Antibody edits against a bacterial rhodanese domain-containing protein

The site on this bacterial rhodanese domain-containing protein poses a problem of mixed chemistry. Carboxylates crowd around a lysine and an asparagine, with methionine, phenylalanine and proline surfaces alongside. An antibody has to cover the nonpolar parts while compensating the polar groups for the water it displaces.

Target sequence: MQSVSRNQTRQMMDEKNDLVVIEALSEESFNDFHLPNAVNVPLNDDFAEEIQQTIPDKETPVLVYCMDAECHASEKAGQKMEELGYANVFDYEAGKMDWKEAGLPISS

Starting antibody Fv: VH: EVQLEESGPELVRPGTSVKISCKASGYTFTFKSMGWVKQRPGHGFEWIGDYNPLMGKITNNEKFRGKAILTADTSSSTAYMQLSSLTSEDSAVYFCARLRHLPFSMEYWGQGTSVTVSS VL: DIVLTQAAFSNPVTLGASASISCRSSKSLVNVYGYNSLYWYLQKPGQSPQLLIYQASNRASGAPDRFSGSGSGTDFTLRISRVEAEDVGVYYCAQSVGKYTTFGGGTKLEIK

Computed backbone of the complex, before any changes:
């Protein structure tokens, strides 16, 4: 699993149309704000089932993020995805607060 | 075995439209994006765009914006490219190609569809 | 735009000899994922292109082991050991670093 910076995340989101961006936080946090076109898959007991329904092809590149650099949910979600056989998992460790504080576009 | 079967040759008049099909088999159609490429003598290969059937997303070469419209029918595992307002510059062989996610390569190619625009 | 430059013809080779084909990029082909987004395709006469090499140096499934790729950044080489008659065709490099895919002009392999 590879960690990616804010600039790498923006590039990956802009360049190819096959990247799926996953927010691994609660629905409440996602509804507050999230990265553009992100899909919410909360890190809970249903994560493994829900992520496989959302992203059925294990070769799909997936970027996972959570709140900020102190949040470990995206790392844990990414590790679970690798255990499920996902080949291309990326962790935006700095999270959506870093994105927002940089003035980049957000959705809600 | 992955196969991409394109529709047959087209002889068309300027100002009209043509729709090329690319029927996929041997894999789950929604798992991979489909790319489209134009080949003319003296101009090499030009990438037109990619269509992701899972998300319905398109990445276009801006040069072909308004010229080429990429669509698909997941129930028939078929990708389509419609070329509009045809001119002699559109006479070419058009290929569909299935893309790998990472690395972003065109792994499997259709046989090509010849389009001839004549007045 | 990233421009890929290839010579239009290889130096003619005899059957069984080695051939090399160069591709030069106007910009680095190292992508956001940290690897060279450079690909080699062969188009045999009357056929569709076939993928030979991906990520500059990895052979595609079904590509004979006499094909190898090397290079990084802006300079890339396709090598063909023990050239066979069936290797005749046009060899294209292609890149997909960013949003756009672009192709080199192609190098025709000539056998003398």
């Amino acid at each position: 699993m590879q960690s990616v910076s804010r600039n790498q995340t923006r590039q990956m989101m802009d360049e190819k149309n096959d990247l799926v961006v996953i927010e691994a936080l609660s629905e409440e946090s996602f509804n507050d704000f999230h990265l553009p076109n992100a899909v919410n898959v909360p890190l809970n007991d249903d994560f493994a089932e829900e992520i496989q329904q959302t992203i059925p092809d294990k070769e799909t590149p997936v970027l996972v993020y959570c709140m900020d650099a102190e949040c470990h949910a995206s790392e844990k979600a990414g590790q679970k995805m690798e255990e499920l056989g996902y080949a291309n998992v990326f962790d935006y460790e700095a999270g959506k607060m870093d994105w927002k504080e940089a003035g980049l576009p957000i959705s809600s | 075995e992955v196969q991409l079967e394109e529709s047959g040759p087209e002889l068309v008049r300027p100002g009209t439209s043509v729709k090329i099909s690319c029927k996929a088999s041997g894999y789950t159609f929604t798992f991979k994006s489909m790319g489209w490429v134009k080949q003319r003598p003296g101009h090499g290969f030009e990438w037109i765009g990619d269509y992701n059937p899972l998300m319905g997303k398109i990445t276009n070469n801006e040069k072909f914006r308004g010229k080429a419209i990429l669509t698909a029918d997941t129930s028939s595992s078929t990708a389509y490219m419609q070329l509009s307002s045809l001119t002699s510059e559109d006479s070419a062989v058009y290929f569909c190609a299935r893309l790998r996610h990472l690395p972003f390569s065109m792994e499997y190619w259709g046989q090509g569809t010849s389009v001839t625009v004549s007045s | 735009d990233i421009v890929l430059t290839q010579a239009a013809f290889s130096n003619p080779v005899t059957l069984g000899a080695s051939a090399s084909i160069s591709c030069r990029s106007s910009k680095s082909l190292v992508n956001v994922y940290g690897y060279n987004s450079l690909y080699w395709y062969l188009q045999k006469p009357g056929q569709s292109p076939q993928l030979l090499i991906y990520q500059a140096s990895n052979r595609a499934s079904g590509a004979p082991d006499r094909f190898s790729g090397s290079g990084s950044g802006t300079d890339f080489t396709l090598r063909i050991s023990r050239v066979e008659a069936e290797d005749v065709g046009v060899y294209y490099c292609a890149q997909s670093v960013g949003k756009y895919t672009t192709f080199g002009g192609g190098t025709k392999l000539e056998i003398k």

All structures and binding changes here are a computer model's predictions, and none is measured. Numbering runs sequentially along each chain. Antibody residues are marked VH or VL, and unmarked residues belong to the target.

At the outset, VH faces the target's N17 and D18 and its acidic loop around D57 and E59. VL covers M12, E15 and F90, and both chains reach K16. Each round tests an edit on the incumbent, the best design so far.

1. VL V32A, in CDR-L1, is predicted to stabilize the complex. The valine packs against Q8 and M12. The alanine keeps M12, trades Q8 for Q11 and E15, and hydrogen bonds to E15 through its backbone. Elsewhere, VH D50 gains a salt bridge with K16, VH S33 a hydrogen bond to D18, and VL Y33 contact with E15, while VL G98 loses a backbone hydrogen bond to K16. The smaller side chain probably lets the loop settle closer and the wider interface adjust. This design becomes the incumbent.

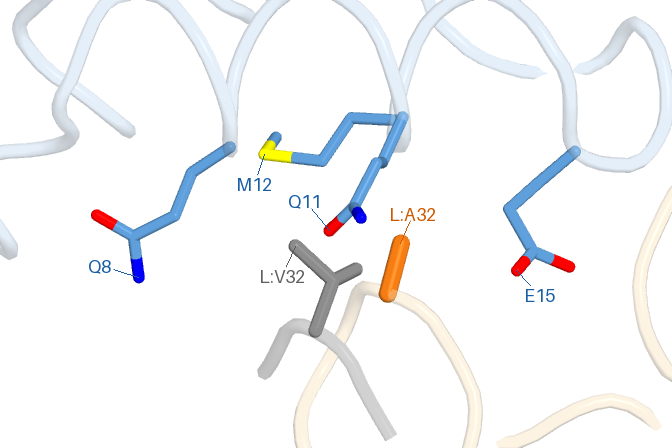
VL V32A with target Q8, Q11, M12 and E15, showing the old side chain in gray, the new one in orange and target residues in blue. The close-ups each come from a single predicted structure, whose polar contacts are dashed; the discussion ignores those that don't recur across predictions.

2. For VL Y33L, next along CDR-L1, the predicted effect is negative. Leucine retains the tyrosine's contacts with M12 and F90 but not with E15. Despite small gains elsewhere, hydrogen bonds from VL G98 to E15 and VL T101 to K16 disappear. A branched aliphatic group seems a poor substitute for a flat ring against methionine and phenylalanine, so the tyrosine stays.

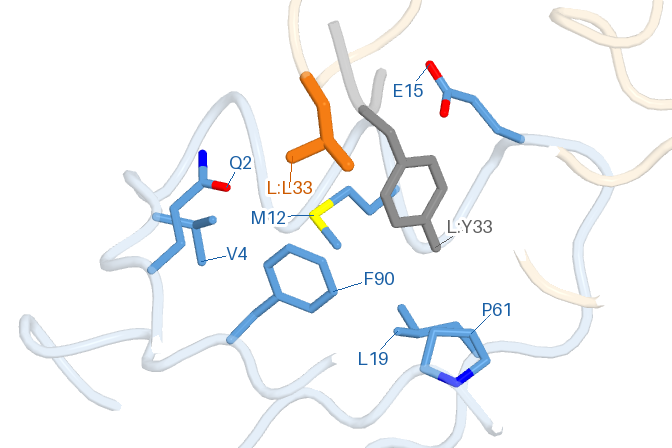
VL Y33L with target residues including M12, E15 and F90.

3. VL V97D, in CDR-L3, is predicted to destabilize the complex severely. Both side chains only graze E15, yet E15 loses its packing with VL A32 and its hydrogen bond with the VL G98 backbone. A new carboxylate near this glutamate may repel it or disturb the loop. The edit is dropped.

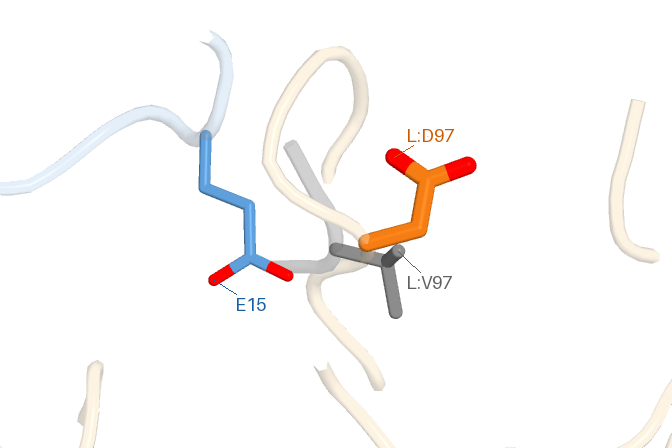
VL V97D beside target E15.

4. The predicted effect of VL Y100P, also in CDR-L3, is strongly negative. The tyrosine merely brushes K16, and proline makes no consistent target contact. The losses lie elsewhere: VL A32 and VL Y33 leave E15, and VH L102 leaves F90. Removing the ring while constraining the backbone plausibly distorts a loop that supports its neighbours. The incumbent stands.

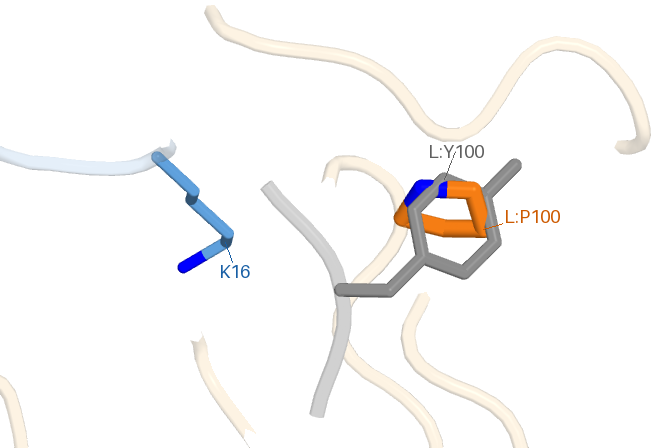
VL Y100P beside target K16.

5. With VH H101N, in CDR-H3, the predicted effect is roughly neutral. Histidine hydrogen bonds to D18 and D57 and packs against D18, E59, T60 and P61, whereas asparagine just rests against N17 and P61. The contacts do not explain why so much can go at no apparent cost, though a polar amide may remain comfortable among these acids. Histidine is retained.

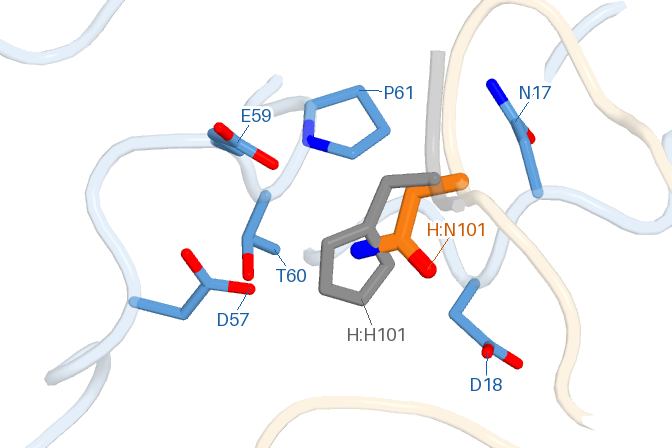
VH H101N with target N17, D18, D57, E59, T60 and P61.

6. VL Y33F leaves the predicted stability about where it was. Phenylalanine keeps M12 and F90 and touches N17 in place of E15. VL A32 and VL G98 lose contacts with E15, as they do in round 2, so those losses alone cannot account for the leucine's penalty. The ring appears to matter more than its hydroxyl. With nothing gained, the incumbent is unchanged.

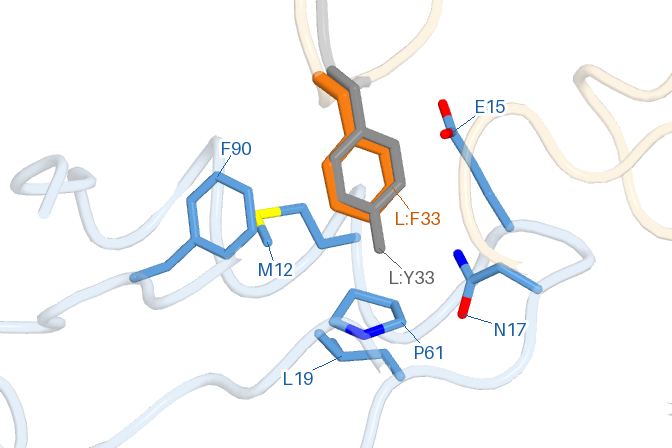
VL Y33F with target residues including M12, E15, N17 and F90.

7. VL Y100L is predicted to destabilize the complex and is set aside. Leucine, like tyrosine, has only a marginal contact with K16, and the interface offers no clear explanation. Since leucine lacks proline's backbone constraint, the tyrosine side chain itself may help support CDR-L3.

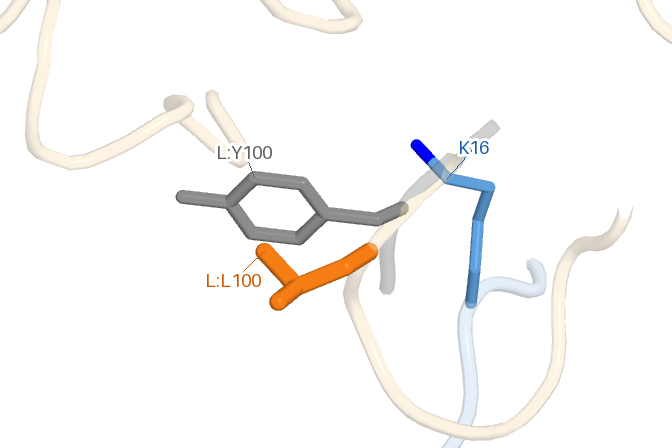
VL Y100L beside target K16.

8. For VL Y100R, the predicted effect is negative. Arginine also just skims K16, and the contacts with E15 and F90 lost in round 4 are lost again. Repulsion from the lysine is possible, but uncharged replacements suffer too, so loss of the tyrosine is the simpler shared explanation. The edit is not kept.

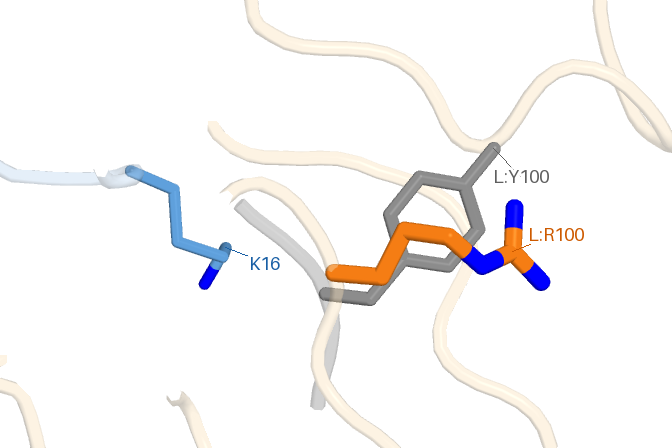
VL Y100R beside target K16.

9. VH K57S, in CDR-H2, has a positive predicted effect. Although the lysine touches N17 in the starting design, it has no persistent target contact in the incumbent, and neither does serine. Removing a long, flexible side chain may ease the fit at the rim, but no direct contact explains the gain. The new incumbent carries VH K57S together with VL V32A.

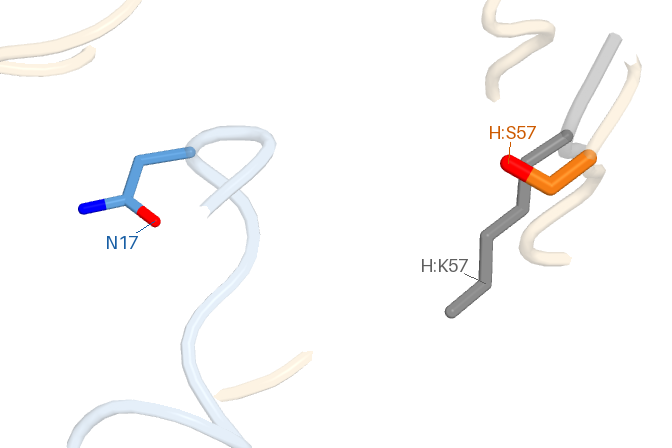
VH K57S near target N17.

10. VL Y33N is predicted to destabilize the complex greatly. In the current incumbent, the tyrosine packs against M12, E15, N17 and F90 and hydrogen bonds to N17. With asparagine, the model cannot place the antibody reliably, so no new contacts can be read. Together with the leucine and phenylalanine results, this suggests that the M12 and F90 surface needs a broad aromatic partner. Tyrosine remains.

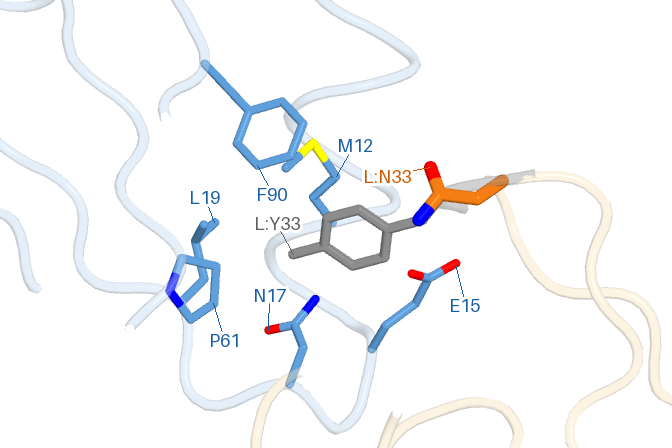
VL Y33N with target residues including M12, E15, N17 and F90.

11. VH N52D, in CDR-H2, has a large negative predicted effect and is discarded. The asparagine sits at the edge of contact with D18, and the aspartate variant yields no trustworthy binding geometry. Because the side chains are nearly the same shape, an acid brought close to the target's aspartate is the likely cause.

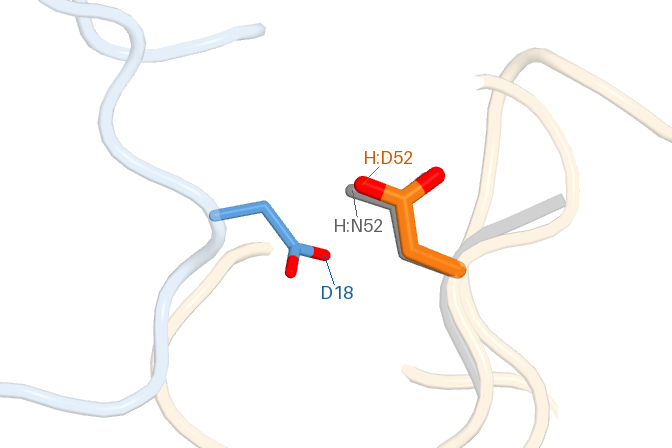
VH N52D near target D18, with the variant laid onto the earlier design's pose.

12. For VH H101L, the predicted effect is strongly negative. Histidine here hydrogen bonds to D57 and the N17 backbone and packs against D18, E59, T60 and P61. Leucine keeps only the packing with D18 and P61. Asparagine is tolerated with similarly sparse contacts, so polarity may be the distinction: leucine would shield carboxylates from water and offer nothing in return. The incumbent holds.

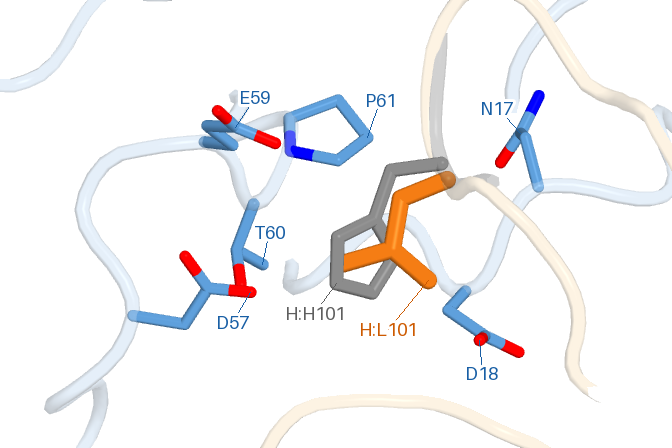
VH H101L with target N17, D18, D57, E59, T60 and P61.

13. VL N31D, in CDR-L1, is predicted to destabilize the complex by a wide margin. Asparagine packs against E15, whereas aspartate puts a like charge beside it. VL A32 and VL Y33 both lose E15, and VL Y33 also loses its packing with N17. Repulsion probably unseats the loop, and a new hydrogen bond from VH N52 to D18 does not compensate. The edit is rejected.

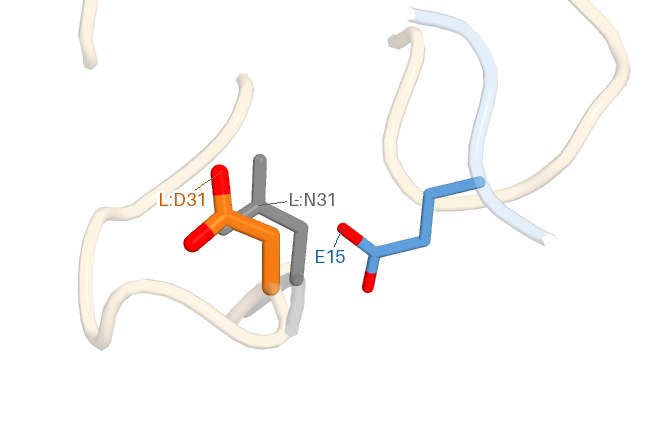
VL N31D beside target E15.

14. The predicted effect of VH F104R, in CDR-H3, is negative. Phenylalanine packs against K16. Arginine keeps that packing, adds N17, hydrogen bonds to the K16 backbone and forms a salt bridge with D18. However, it also brings positive charge close to K16, and VL N31, VL A32 and VL Y33 all lose their packing with E15. Those costs appear to outweigh the attractive new bonds, so phenylalanine stays.

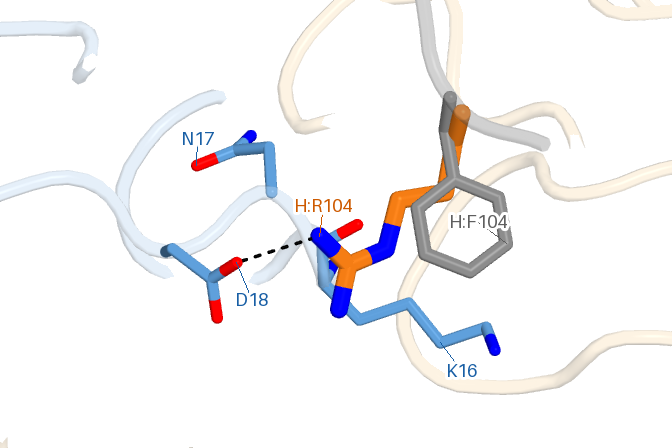
VH F104R with target K16, N17 and D18.

15. VL Y100L, now tested alongside VH K57S, is again predicted to destabilize the complex. Either side chain makes only glancing contact with K16, but this time VL S96 loses its packing against that lysine. This fits an indirect role for the tyrosine in shaping CDR-L3, and the incumbent is kept.

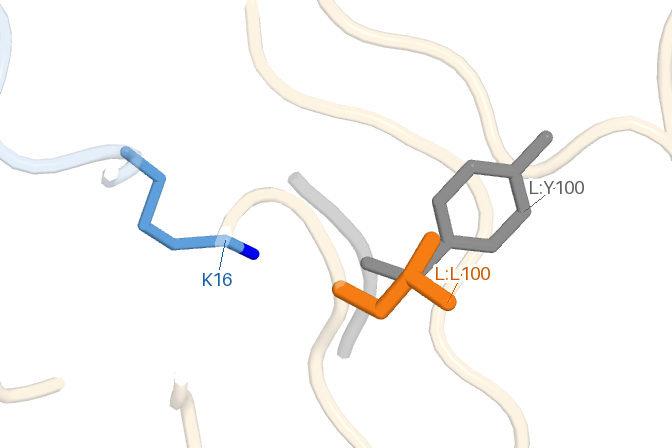
VL Y100L beside target K16.

The best design overall carries VL V32A and VH K57S. It is predicted to bind better than the starting antibody, and its interface is modelled with confidence.

Final antibody Fv: VH: EVQLEESGPELVRPGTSVKISCKASGYTFTFKSMGWVKQRPGHGFEWIGDYNPLMGSITNNEKFRGKAILTADTSSSTAYMQLSSLTSEDSAVYFCARLRHLPFSMEYWGQGTSVTVSS VL: DIVLTQAAFSNPVTLGASASISCRSSKSLVNAYGYNSLYWYLQKPGQSPQLLIYQASNRASGAPDRFSGSGSGTDFTLRISRVEAEDVGVYYCAQSVGKYTTFGGGTKLEIK

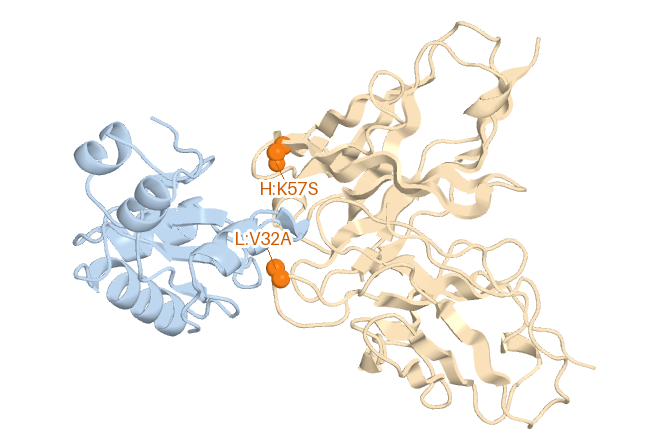
The whole final complex, with the target in pale blue, the antibody in pale orange and the side chains that differ from the start as orange spheres.

The predictions favor a binder that fits closely around the target's E15 to D18 stretch. On one side, they favor a small residue at VL 32, whose backbone can reach E15, and an aromatic ring at VL 33 against M12 and F90. K16 is held by a salt bridge from VH D50, neutral packing from VH F104 and hydrogen bonds from CDR-L3, where tyrosine at VL 100 outperforms every replacement tried despite its minimal target contact.

On the other side, a polar residue, histidine or asparagine, suits VH 101 between D18 and the acidic loop. VH K32 pairs with D57 and E59 and VH F31 covers P56, although neither position is tested. At the rim, serine is preferred to lysine at VH 57.

The predictions disfavor new acids near E15 or D18, as at VL 31, VL 97 and VH 52. They also argue against leucine at VH 101, losing the ring at VL 33 or VL 100, and arginine beside K16 at VH 104, even when it gains a salt bridge.